Engineer: How does a nanobody hold a surface where greasy side chains sit among charged groups and a strand's polar backbone? The target is an ABM domain-containing protein from Marispirochaeta aestuarii.

Target sequence: MIELQIFLEVLPGKEEKLKITFRDIFVPAVSIQQGFISVHLLKYGNAMRCYQIQLRFETEQMRLAWVASDEHQDSFPRLAELCSSVSWQGFELVN

Starting nanobody: EVQLVESGGGLVQPGGSLRLSCAASGRTSSLNYTAWFRQAPGQEREFVAGINWEFFFTLYADSVRGRFTNSRDNSKNTLYLQMNSLRAEDTAVYYCAARDATGRVYLREPDAFDYWGQGTLVTVSS

Co-folded model of the target and the binder:
């Protein structure tokens, strides 16, 4: 089981659009992918306009297939365009 | 180190099209994010479009959205900028820029980029 954490610093005035875009465009796009387990949007309590997407897939191969998919290409850029900065890190669950 | 070489600039009439290429060489496996910038005479460099090397996502400046398309050829470490419906205000030197895969990526700031090409001139003449 793989978790990807995507850190998003959102542009001023764009937080509502980010939340709507996550719910209405990103979640439907990723939830139909083979190996999809879960996705969540978290807001940082101690940093202004900072969010994290936590995304889980069954395998790294299935996550890479998602990244290469048309659904990813048609959804993630719409989140990223609302951001000033982005970073990401992958994890393997060891439990 | 990474080297970036732009090509494909030239003279074109308004409404015309050009395709720019950015050939990357050297330690390209360390690149995280590549962007196109442009600079008109007497102006600062402005963001045009960005693309991730490892994961596909693309960003566009509002002024070019719908007219320009970023793409890549993974087998040749080459990025392309297809420019359609060109306007006089698109006249500029176009630069390819890239950054290493470290920390947070500031998507549109020139100071965030480690490597720059020499530039290719695009002239849109009415």
């Amino acid at each position: 089981m793989i978790e990807l954490q995507i850190f998003l610093e959102v542009l001023p005035g764009k937080e509502e659009k980010l939340k709507i875009t996550f719910r209405d465009i990103f979640v439907p796009a990723v939830s139909i992918q083979q190996g999809f387990i879960s996705v969540h949007l978290l807001k940082y309590g101690n940093a202004m306009r900072c969010y994290q997407i936590q995304l889980r897939f069954e395998t790294e191969q299935m996550r890479l297939a998602w990244v290469a998919s048309d659904e990813h290409q048609d959804s993630f850029p719409r989140l990223a365009e609302l951001c000033s900065s982005v970073s990401w890190q992958g994890f393997e669950l060891v439990n | 180190e990474v080297q970036l070489v732009e090509s494909g600039g030239g003279l074109v009439q308004p409404g015309g099209s050009l395709r720019l290429s950015c050939a990357a060489s050297g330690r390209t496996s360390s690149l995280n994010y590549t962007a196109w910038f442009r600079q008109a005479p007497g102006q600062e460099r402005e963001f045009v479009a960005g693309i991730n090397w490892e994961f596909f996502f693309t960003l566009y400046a509002d002024s070019v959205r719908g007219r320009f398309t970023n793409s890549r050829d993974n087998s040749k470490n080459t990025l392309y900028l297809q420019m359609n419906s060109l306007r006089a205000e698109d006249t500029a030197v176009y630069y390819c820029a890239a950054r290493d895969a470290t920390g947070r990526v500031y998507l549109r700031e020139p100071d965030a980029f480690d490597y720059w090409g020499q530039g290719t001139l695009v002239t849109v003449s009415s």

Analyst: It has to cover nonpolar surface without leaving buried polar groups unpaired. All structures and outcomes here are computed predictions, not measurements. Numbering runs sequentially along each chain, with no antibody scheme.

Engineer: What does F55T/Y106R do, in the binder's CDR2 and CDR3 loops?

Analyst: The starting design has no reliable docking position, so neither aromatic has known contacts. The candidate ranks worse, and its placement is also uncertain. The start remains the working design.

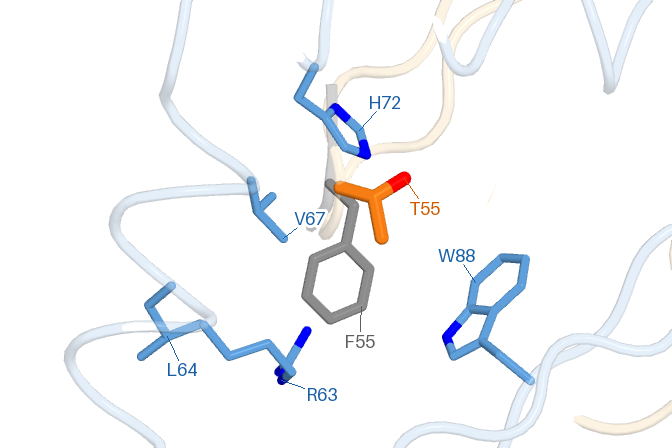
F55T near target V67, H72 and W88, with the old side chain gray, the new one orange and target residues blue. In every panel, a dashed line is a polar contact in that particular model; the text counts only contacts that most of the models share.

Engineer: And R108Y, in CDR3?

Analyst: R108 has no defined partner, and trading its charge for a ring leaves the ranking about level. The pose stays unresolved, and the mutation is dropped.

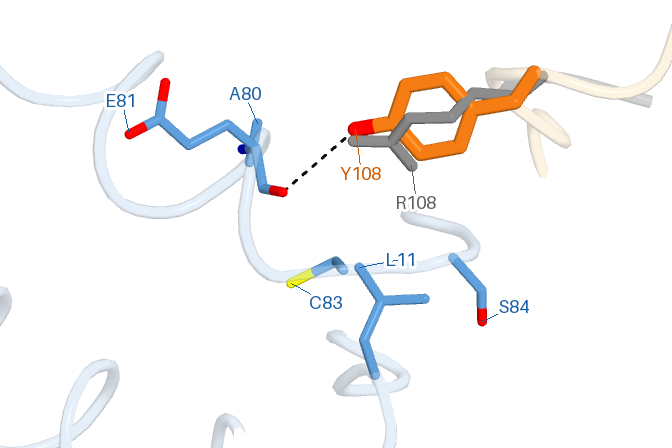
R108Y near target E81, C83 and S84.

Engineer: What about F56L/F57L/L107A, across both loops?

Analyst: These shrink three hydrophobic side chains whose contacts are unknown. Predicted affinity decreases. Without a trustworthy pose, no single mutation can be blamed.

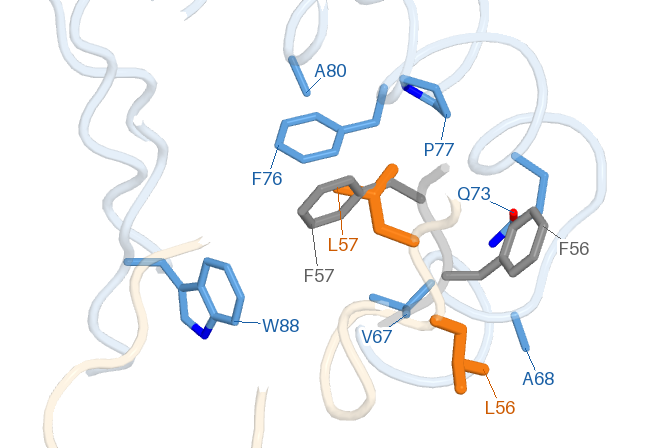
F56L and F57L near target V67, Q73 and F76.

Engineer: And F57L/L59F/Y106F?

Analyst: Two CDR2 residues exchange identities and CDR3 loses a hydroxyl, all without established partners. Predicted affinity is essentially unchanged and the docking still doubtful, so the start stays.

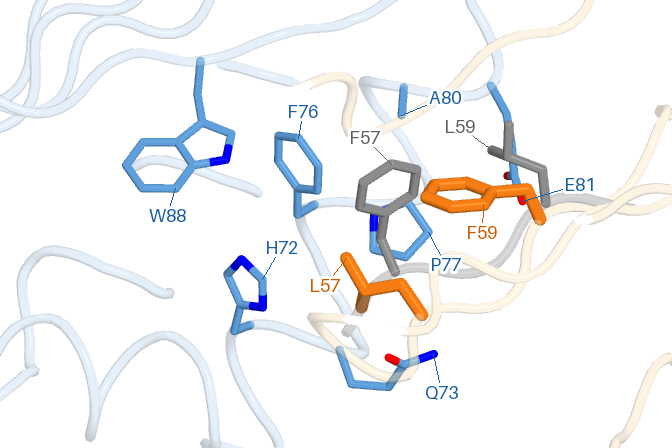
F57L and L59F near target F76, P77 and A80.

Engineer: How does F56S fare?

Analyst: It replaces a ring of uncertain role with a small polar group, and ranks about the same. No dependable contacts emerge, and it is not kept.

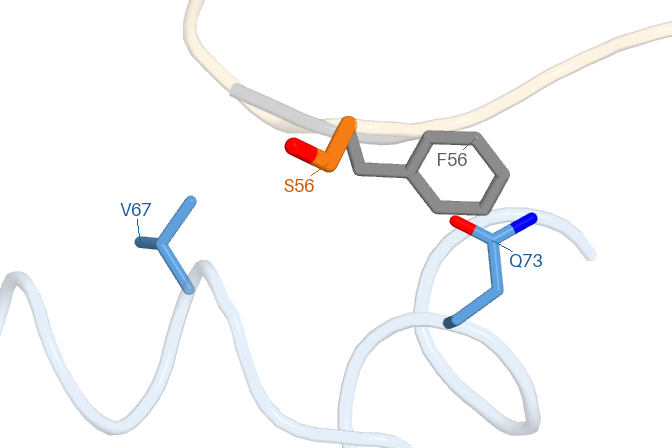
F56S near target V67 and Q73.

Engineer: What about N52K/L59W, in CDR2?

Analyst: Neither original residue can be placed against the target. Adding charge and bulk ranks worse, for reasons the unsettled structure cannot show.

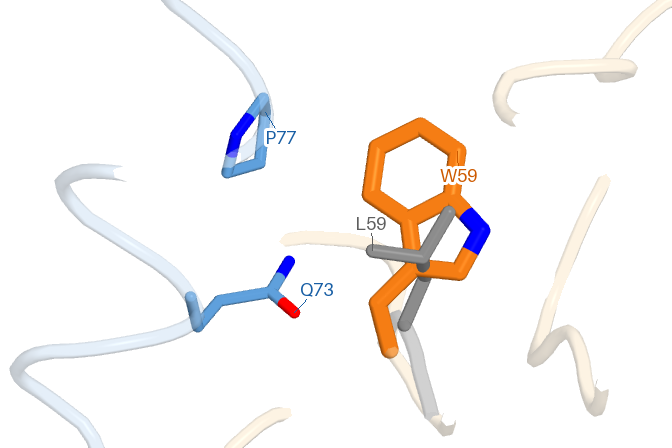
L59W near target Q73 and P77, with the old binder laid onto the new pose.

Engineer: And R108K?

Analyst: The arginine's partners are undefined, and lysine keeps its charge. Predicted affinity decreases, with no reliable pose to explain why.

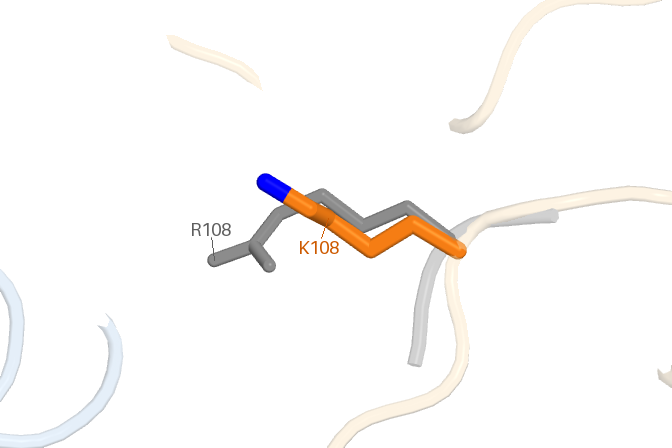
R108K, with the old binder laid onto the new pose and no target residue close enough to draw.

Engineer: What does F57N/R104Q/L107D do?

Analyst: It makes two hydrophobic positions polar and removes a positive charge, at sites with unknown contacts. The candidate ranks worse, and its docking is too uncertain to interpret.

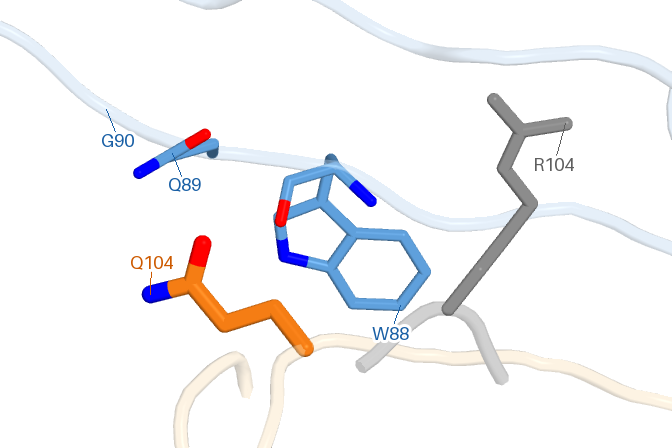
R104Q near target W88, Q89 and G90, with the old binder laid onto the new pose.

Engineer: And L107M?

Analyst: This leucine has no assigned contacts. With the more flexible methionine, predicted affinity decreases. The unresolved pose offers no reason, and the start is still the working design.

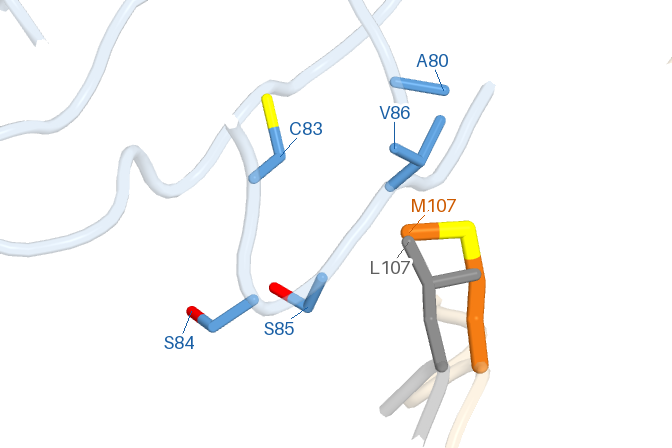
L107M near target C83, S84 and V86.

Engineer: How about F56N?

Analyst: F56 has no established partner. The candidate ranks better and becomes the working design. It has a credible pose, in which binder N56 hydrogen-bonds to the backbone of target V67 and rests against target Q73. Serine brought no gain here, so polarity alone seems insufficient. The amide probably has the reach and geometry to meet that backbone.

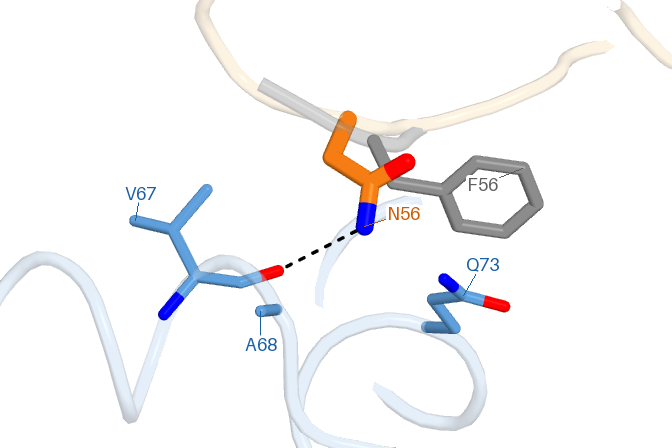
F56N near target V67, A68 and Q73.

Engineer: What does the CDR3 charge reversal D100R do?

Analyst: D100 makes no lasting contact with the target. Predicted affinity increases greatly, and the mutation is kept. R100 makes none either, but contacts shift elsewhere. Binder F55 gains packing against target V67 and H72, and binder N56 against target V67. Binder E54 loses its hydrogen bond to target W88, and binder F57 leaves target A80. An indirect effect on loop shape or overall charge is plausible, though the contacts do not explain so large a gain.

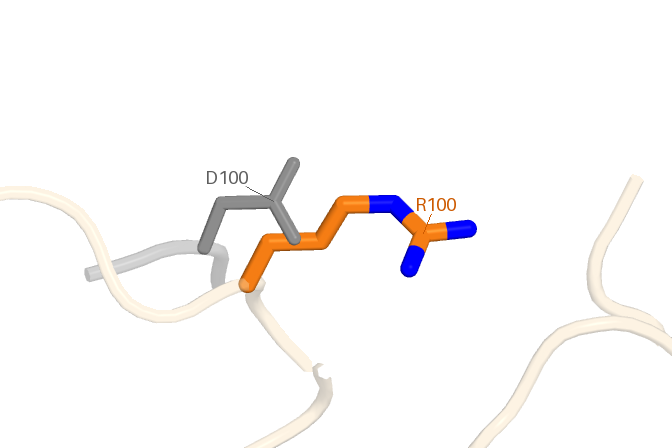
D100R, with no target residue close enough to draw.

Engineer: And F55M/R104T?

Analyst: Binder F55 nestles among target L4, I6, V67, H72, F76 and W88, and its backbone hydrogen-bonds to that histidine. Binder R104 lies over target F7, S85 and S87 and forms a salt bridge with target E9. The candidate ranks far worse. M55 touches only target I6, F76, V86 and W88, while T104 merely grazes the two serines. Binder F57 gains target A80, but binder F57 and V105 both lose target W88, and binder L59 loses target P77. Threonine's lack of length and charge is a likely cause, although either mutation could contribute.

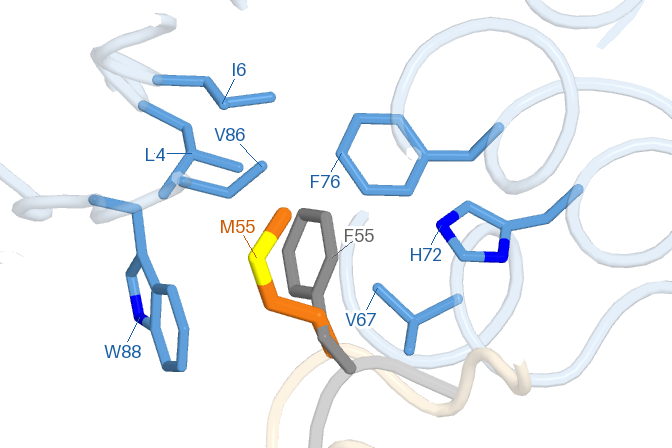
F55M near target I6, F76, V86 and W88.

Engineer: What about F55M/R99Q/G103N?

Analyst: F55 starts in the same hydrophobic patch. In CDR3, R99 has no persistent contact and G103 only brushes target V86 and S87. Predicted affinity increases, and all three mutations join the working design. M55 sits against target I6, F76 and W88, Q99 has no steady partner, and N103 skims target S87 and W88. Binder E54 regains its hydrogen bond to target W88, while binder F57 loses that tryptophan and binder L107 loses target A80. Methionine is tolerated in this company, which suggests R104T drove the previous loss, but none of the three can take individual credit.

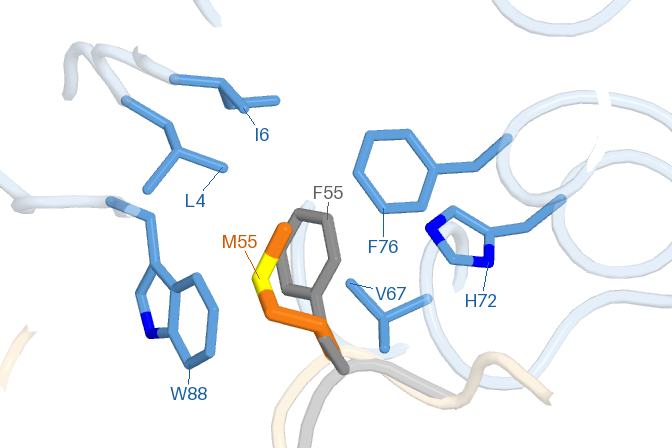
F55M near target I6, H72, F76 and W88.

Engineer: And W53S/E109D?

Analyst: Neither W53 in CDR2 nor E109 in CDR3 consistently touches the target. The candidate ranks better, and both mutations carry forward. The replacements have no steady partners either, so contacts leave this gain unexplained.

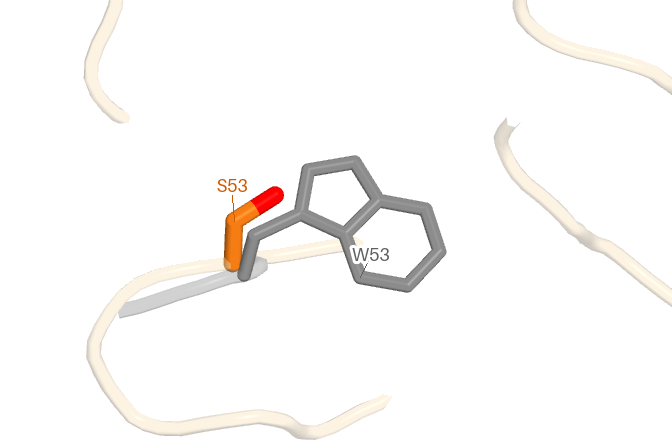
W53S, with no target residue close enough to draw.

Engineer: What happens with F57S?

Analyst: Binder F57 leans on target F76. Predicted affinity decreases sharply. S57 touches target P77 instead, and the backbone of binder Y60 gains a hydrogen bond to target E81. However, binder M55 loses target I6, binder L59 loses target P77, and binder R108 loses its bond to the target's C83 backbone. The ring probably helps seat the wider interface. The earlier mutations at this position came in groups and without reliable poses, so they say little about it.

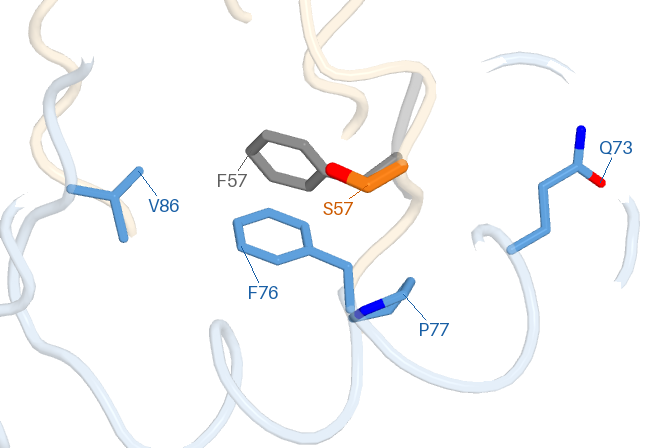
F57S near target F76 and P77.

Engineer: And L59Q?

Analyst: Binder L59 covers target P77, A80 and E81 on a helix. This candidate ranks far worse. Q59 still touches the last two and hydrogen-bonds to the target backbone at P77 and E81, but binder R108 loses its bonds to the target backbone at E81 and C83. The new bonds may not repay the cost of stripping water from an amide and disturbing the arginine.

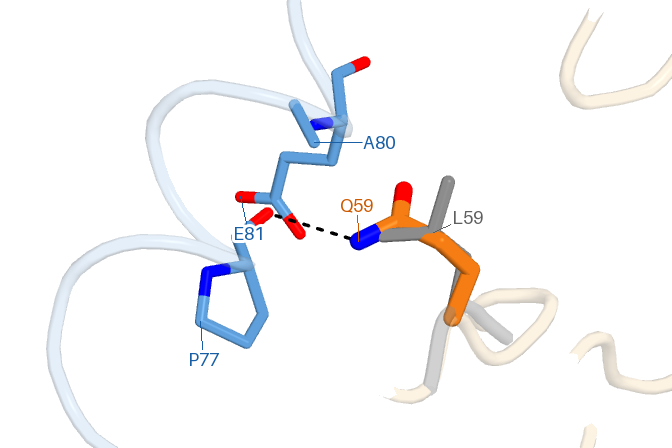
L59Q near target P77, A80 and E81.

Engineer: Which design is best overall?

Analyst: The one carrying W53S/F55M/F56N/R99Q/D100R/G103N/E109D. It ranks far better than the start, with a confidently predicted interface.

Its sequence: EVQLVESGGGLVQPGGSLRLSCAASGRTSSLNYTAWFRQAPGQEREFVAGINSEMNFTLYADSVRGRFTNSRDNSKNTLYLQMNSLRAEDTAVYYCAAQRATNRVYLRDPDAFDYWGQGTLVTVSS

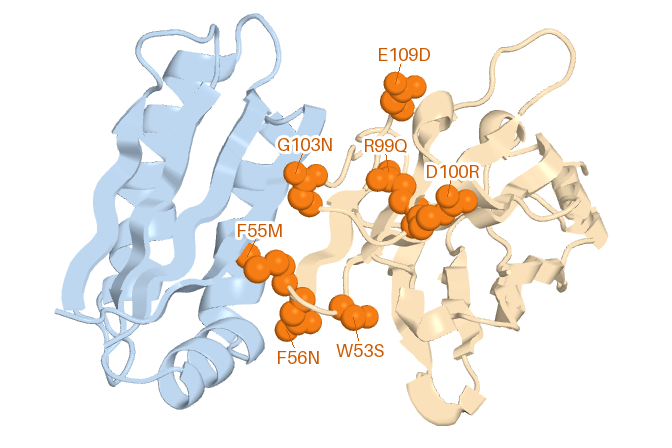
The final complex, with the target pale blue, the binder pale orange and side chains that differ from the start as orange spheres.

Engineer: What does this target want from a binder?

Analyst: In CDR2, the predictions favor nonpolar side chains: M55 against target I6, F76 and W88, a ring at 57 against target F76, and leucine at 59 on the helix. Beside them, an amide at 56 hydrogen-bonds to target Q73 and the V67 backbone. Binder N32, N52, E54 and V105 also surround target W88.

In CDR3, V105 and L107 pair backbone to backbone with target V86 and S84. Long, positive side chains serve the polar groups: binder R104 pairs with target E9, R108 reaches the target backbone at E81 and C83, and framework R65 forms a salt bridge with target E81. The predictions also favor arginine at binder position 100, despite its lack of steady contact.

They disfavor serine at 57, glutamine at 59 and probably a short, neutral residue at 104. Extra hydrogen bonds appear a poor trade when they cost existing packing or dislodge an arginine.